This site asks a binder to cover a largely nonpolar patch of helix, rich in leucine, while accommodating the charged side chains in and around it, including an arginine, a lysine and glutamates. The target is a DUF4376 domain-containing protein from an unclassified Methylobacterium, and the binder is a 67-residue helical minibinder.

Target sequence: MAYAYEAHLAAEAGGTTWDGWAVAVNERALTRTLSEVTATLLDARKDSDPWTFADGVDRPLTNDRLKVLSLQIRRHIGVCLAVYNQVAAGIGAGAITTAEVDGAFADVDAIVLKAAS

Starting binder: SFDVLFRYIFRQPRATRAQARRLRRAIRADRRAARAGRSRRARAEYSAAFSYLVYVVLDILQGLGLI

The predicted pose of the binder on its target:
Amino acid sequence: MAYAYEAHLAAEAGGTTWDGWAVAVNERALTRTLSEVTATLLDARKDSDPWTFADGVDRPLTNDRLKVLSLQIRRHIGVCLAVYNQVAAGIGAGAITTAEVDGAFADVDAIVLKAAS
Amino acid sequence: SFDVLFRYIFRQPRATRAQARRLRRAIRADRRAARAGRSRRARAEYSAAFSYLVYVVLDILQGLGLI
């Protein structure tokens, strides 16, 4: 159980990919996601406003694309949680090794990509 | 526990100061490790709770058609 929980946190914090760019999923990035989405809904954010990607590079990101990016962040969190729940159920049944836990969380990016289609 | 051992060692009239200092350092290090372990777990639980909150908020916004 402790191993799977730590693997879940590591997979979540490892971030996701969107449009070929690495996207951070940590507390600062999540806070910024909420604030920039709120600003978008209040017409306070401009299409020329930048977003800082996980490589530290600021790139212009239109308000419509920010909404799409925020849904990718949501998908990443949800997939990591779904994988954790499956793994935790398997550990309870005595059926999963630590190698299988690692394999399950290695699939997160592929699952996120499929869900985005 | 270390507290019990410290009391017995310190009551011995021939215990050296070096032995007493070593025991006190070991007790402090053990307490720091326990606090660090609980602090790391508390931060991890907070981070997981915050991530879930953000997930829920974004889900609500999507369901309302706002994003």

All structures and binding outcomes here are predictions from a modeled interface, not measurements.

At the start, the binder's third helix supplies most of the interface. Its F50, V54, V57 and L61 lie along the target helix bearing L30, L34 and L41, while its Y55, L58, D59 and Q62 gather around target R74. Each candidate is made from and compared with the reference, the best design so far. Edits always name binder residues.

## Candidate 1: F2→H

With F2→H, predicted binding is improved. Neither phenylalanine nor histidine at this N-terminal loop position holds a lasting contact with the target, so the contacts do not explain the gain. H2 enters the reference.

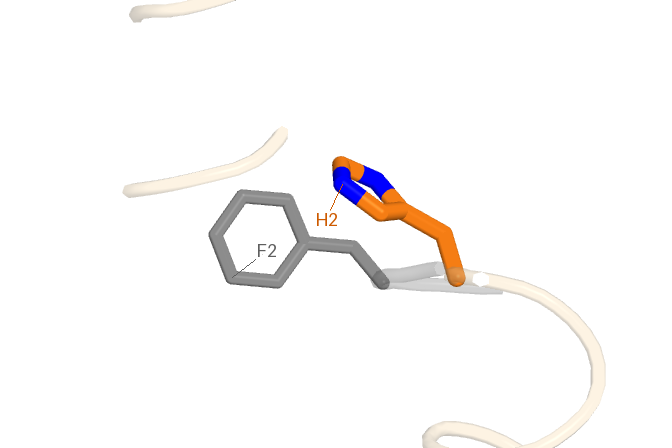
F2→H, with the old binder laid onto the new pose, the old side chain gray and the new one orange; target residues, blue in close-ups, are too distant to appear here. Only one of the repeated predictions is pictured each time, with dashes for its possible hydrogen bonds; the discussion ignores those that don't recur across predictions.

## Candidate 2: L58→R and D59→G

Together, L58→R and D59→G send computed binding sharply down. In the reference, binder L58 rests against target S70 and R74, and binder D59 forms a salt bridge with that arginine. The candidate cannot be placed reliably on the target. Removing an acid and adding a positive charge beside R74 plausibly causes repulsion, and glycine may weaken the helix, but the two effects are not separated. Both edits are dropped.

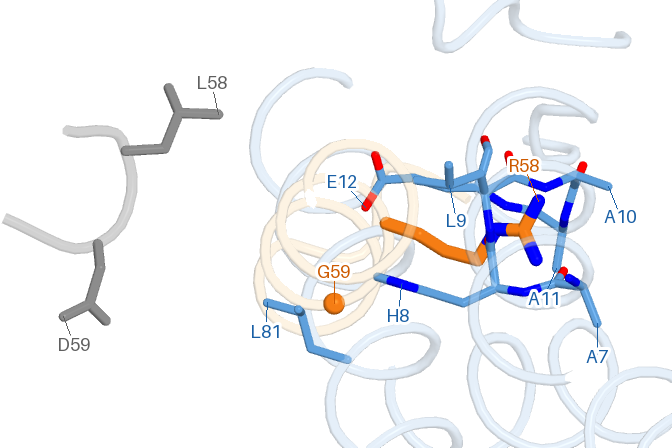
L58→R and D59→G, with the candidate laid onto the earlier pose and target residues A7 through E12 and L81 drawn.

## Candidate 3: Y55→H and Q62→E

The predicted effect of Y55→H with Q62→E is strongly positive. Binder H55 keeps the tyrosine's contacts with target R74 and I77, gives up G78, and adds a hydrogen bond to the R74 backbone. Binder E62 still meets target L71 and replaces glutamine's hydrogen bond to R74 with a salt bridge.

Elsewhere, binder H2 now reaches target T31 and L34, binder L5 reaches L34 too, and binder L66 leaves target L41. Better pairing with the arginine and the newly engaged N-terminus may both contribute, though neither edit can be credited alone. Both are carried forward.

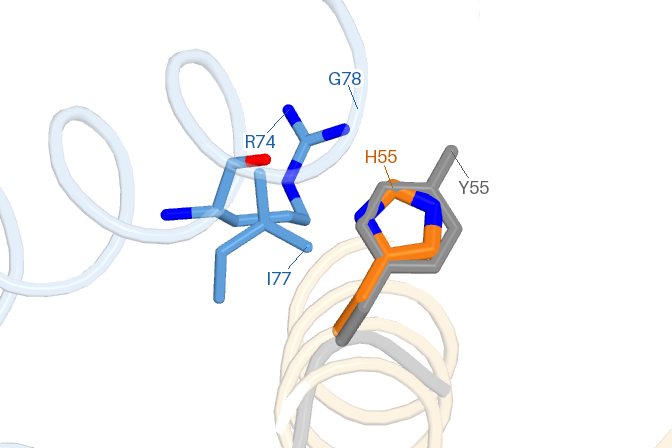
Y55→H beside target R74, I77 and G78.

## Candidate 4: V4→I

V4→I is predicted to impair binding severely. Binder V4, in the first helix, only grazes target T38 and L42, and the isoleucine version has no trustworthy bound arrangement. Such light contact does not account for so large a loss. The reference stands.

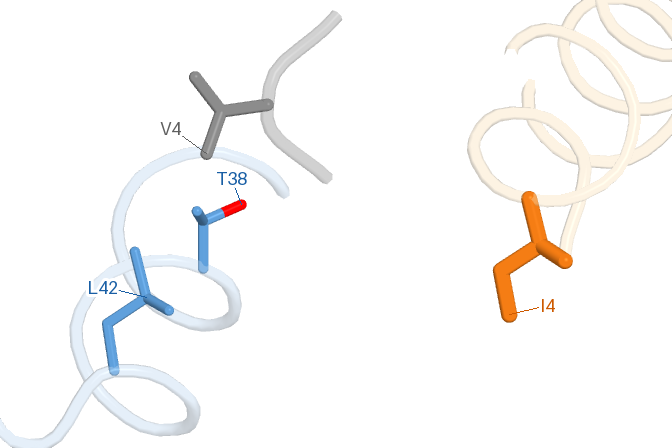
V4→I, with the candidate laid onto the earlier pose near target T38 and L42.

## Candidate 5: G63→A

Computed binding goes down steeply with G63→A. Neither residue engages the target, but the shifts seen in candidate 3 reverse: binder H2 loses target T31 and L34, binder L5 loses L34, and binder L66 returns to target L41. A methyl group near the end of the third helix may alter how this design sits. Glycine stays.

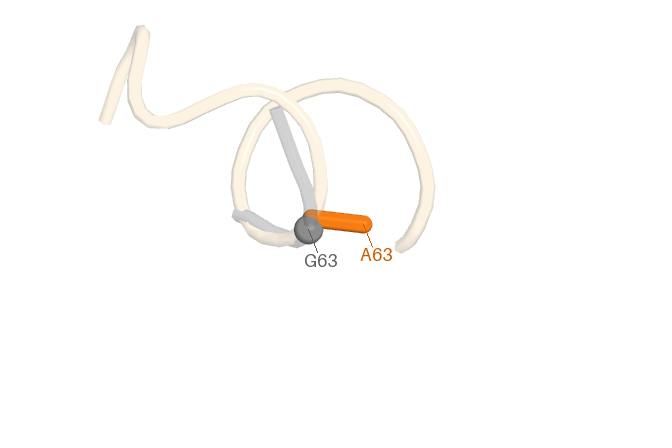
G63→A, with no target residue near enough to draw.

## Candidate 6: V4→I and D30→V

Combining V4→I with D30→V improves predicted binding. Binder I4 skims target T38 and L42 much as valine does, and position 30, in the binder's second helix, makes no persistent target contact before or after. Since V4→I alone is strongly unfavorable, V30 appears to change how it is tolerated, although the contacts do not show how. Both edits join the reference.

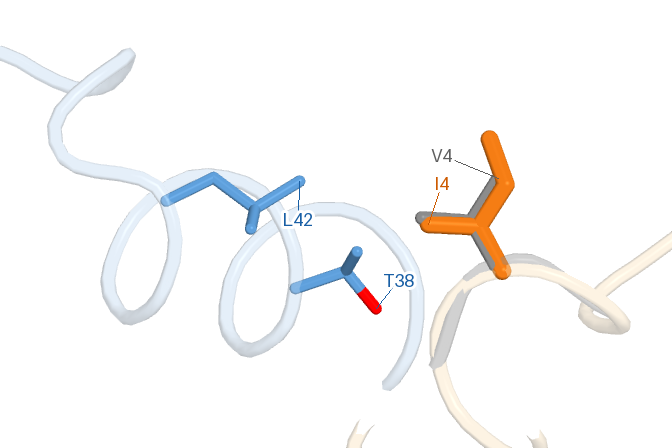
V4→I near target T38 and L42.

## Candidate 7: A44→R and S51→A

Predicted binding is essentially unchanged by A44→R with S51→A. Where binder A44 only brushes target Y5 and L9, arginine lies against L9 and forms a salt bridge with target E6. Binder position 51 trades a hydrogen bond to target E12 for nonpolar contact with target I77. The changes could offset each other, or each could matter little. Neither is kept.

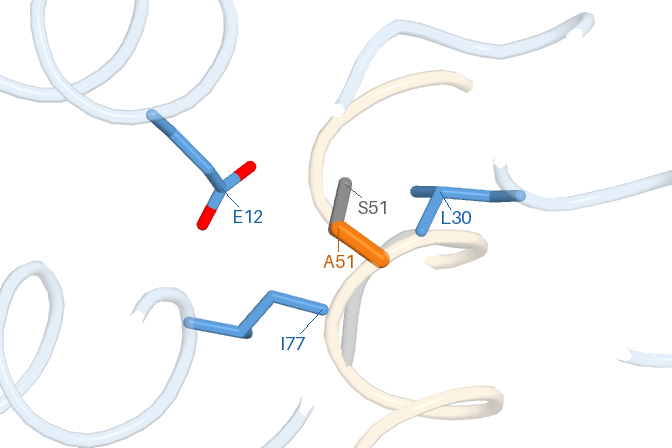
S51→A with target E12, L30 and I77.

## Candidate 8: F50→Q and I67→D

F50→Q with I67→D has a negative predicted effect. Binder F50 spans target E27, L30, T31 and L34; glutamine hydrogen-bonds to T31 and the E27 backbone but no longer reaches L34. At the binder's C-terminus, D67 stays against target K67 but loses target L71, and binder Y8 also parts from target L42. The new polar bonds probably fail to repay the lost nonpolar coverage, though either edit could be responsible. The reference holds.

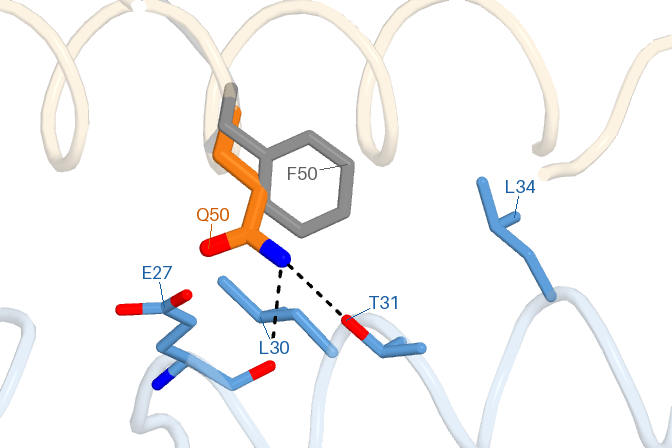
F50→Q among target E27, L30, T31 and L34.

## Candidate 9: R7→D and A44→R

R7→D with A44→R leaves computed binding about level. Binder position 7 has no stable target partner with either charge. Binder R44 again meets target L9 and pairs with target E6, again without a net gain, perhaps because an exposed salt bridge competes with water. Neither edit is retained.

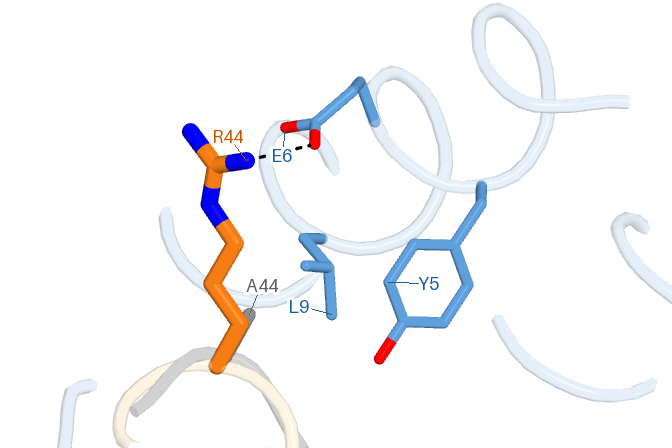
A44→R beside target Y5, E6 and L9.

## Candidate 10: H55→Y and E62→Q

The predicted effect of H55→Y with E62→Q is neutral. Binder Y55 regains target G78 and loses the backbone hydrogen bond to target R74, while binder Q62 swaps the salt bridge for a hydrogen bond. This undoes candidate 3 without giving back its large gain. The reference now carries I4 and V30, so the pair's value seems to depend on the surrounding sequence. H55 and E62 remain.

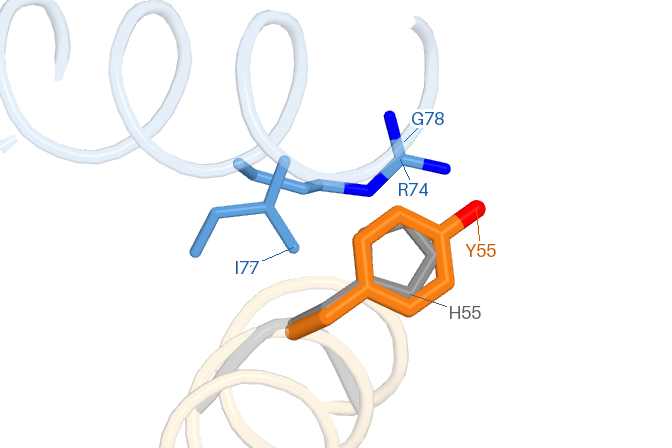
H55→Y against target R74, I77 and G78.

## Candidate 11: A44→L

With A44→L, predicted binding is about the same. Leucine settles against target E6 and L9, where alanine has only glancing contact with target Y5 and L9. As with arginine, filling this spot appears to add little. A44 stays.

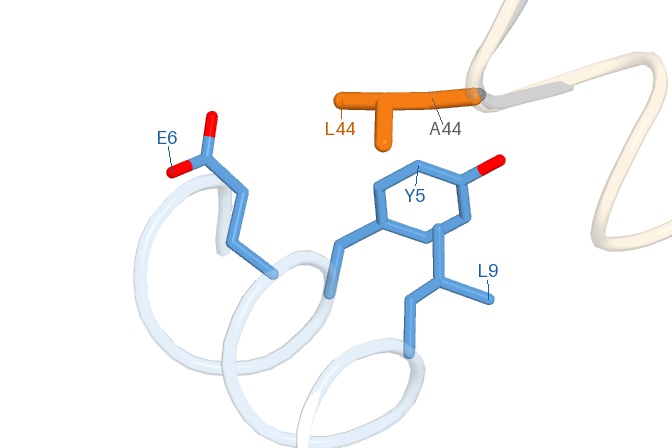
A44→L near target Y5, E6 and L9.

## Candidate 12: A48→S and G63→A

Computed binding hardly moves with A48→S and G63→A. Binder S48, like alanine, only just reaches target Y5 and L9, and binder position 63 still has no steady partner. The large penalty of candidate 5 does not recur, nor does its loss of N-terminal contacts. Binder S48, I4 or V30 may buffer the alanine. Neither edit is adopted.

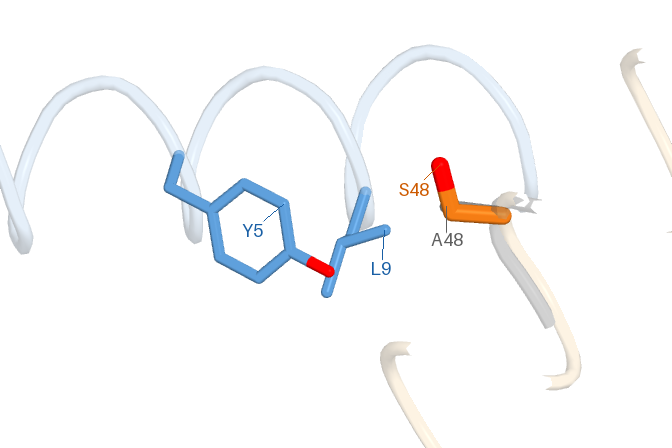
A48→S near target Y5 and L9.

## Candidate 13: Y8→F

Y8→F leaves predicted binding effectively unchanged. Without its hydroxyl, this first-helix ring keeps target L41 and loses target L42, which suggests that the hydroxyl and the L42 contact are dispensable. The reference keeps Y8.

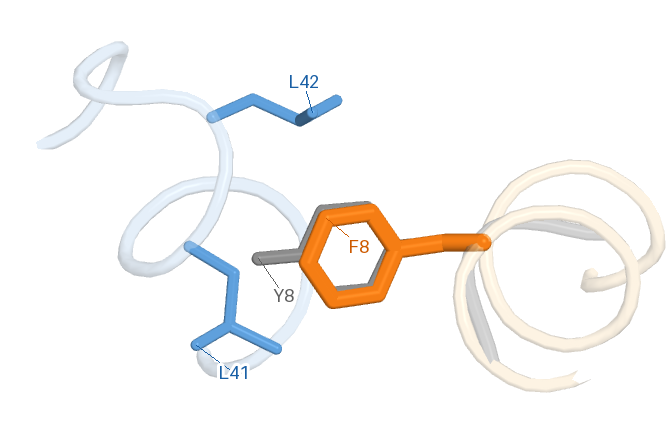
Y8→F with target L41 and L42.

## Candidate 14: E62→Y

E62→Y has no clear predicted effect. Tyrosine maintains contact with target L71 but cannot form the salt bridge to target R74. That bridge may be expendable because binder D59 also offers the arginine a negative charge. E62 is retained.

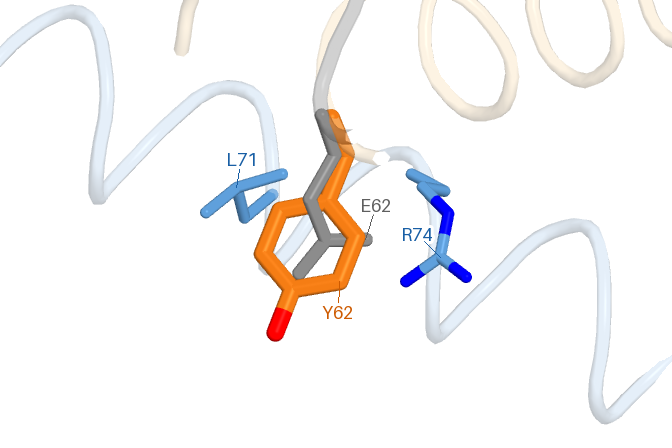
E62→Y beside target L71 and R74.

## Candidate 15: H55→Y

On its own, H55→Y keeps computed binding roughly level. Both rings lie against target R74 and I77, and tyrosine exchanges the backbone hydrogen bond for contact with target G78. The shared ring contact probably matters more than that bond. H55 stays.

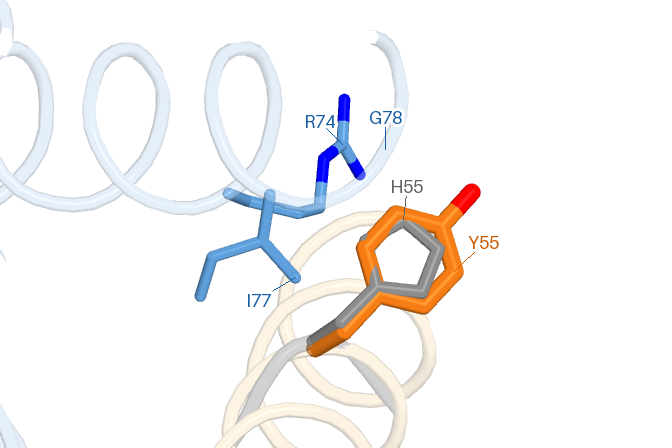
H55→Y with target R74, I77 and G78.

## Candidate 16: H2→Y and Y8→K

Predicted binding is reduced by H2→Y with Y8→K. Binder Y2 preserves contact with target T31 and L34 and adds a hydrogen bond to T31. Binder K8 keeps target L41 but loses L42, and binder L5 comes away from target L34. Because Y8→F loses L42 without penalty, likelier causes are the charge placed beside leucines or the lost L5 contact, though neither edit is tested alone. Both are dropped.

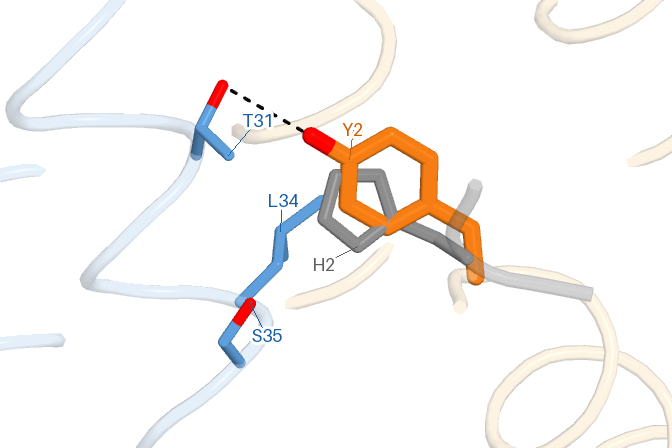
H2→Y near target T31, L34 and S35.

## The final design and what the target favors

The best design is candidate 6, which carries F2→H, V4→I, D30→V, Y55→H and Q62→E. Its predicted binding is greatly improved over the start, and its interface is modeled with confidence.

Final binder: SHDILFRYIFRQPRATRAQARRLRRAIRAVRRAARAGRSRRARAEYSAAFSYLVHVVLDILEGLGLI

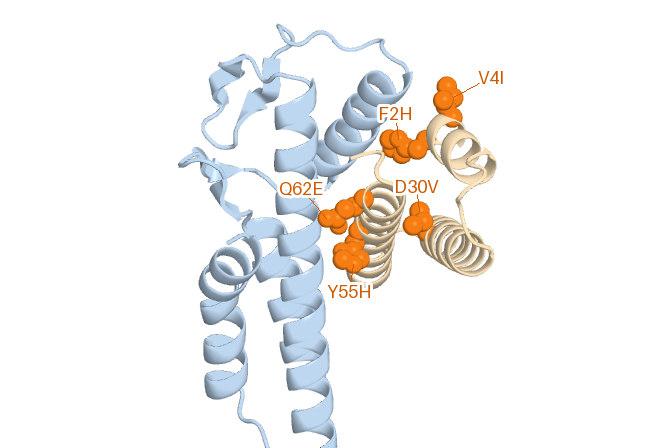
The final complex, with the target pale blue, the binder pale orange and side chains that differ from the start as orange spheres.

The predictions favor a mostly nonpolar face on the binder's third helix. F50, V54, V57 and L61 cover target L30, L34 and L41, while binder Y52 meets target L81 and terminal I67 meets target L71. From the binder's N-terminal end, H2 and L5 add cover over target L34, and either tyrosine or phenylalanine at position 8 suits target L41.

Around target R74, the favored designs keep binder L58 and acidic D59. Histidine or tyrosine serves at binder position 55, and glutamate, glutamine or tyrosine at 62, at least with I4 and V30 present. Larger side chains at binder position 44 bring no computed gain.

The predictions disfavor the paired edits that put a positive charge beside target R74 while removing its acidic partner, or that bring polar or charged groups to binder positions 50 and 67, or to position 8 alongside Y2. V4→I and G63→A are each strongly unfavorable in one sequence and tolerated in another, so even small edits with little target contact need checking in the design that will carry them.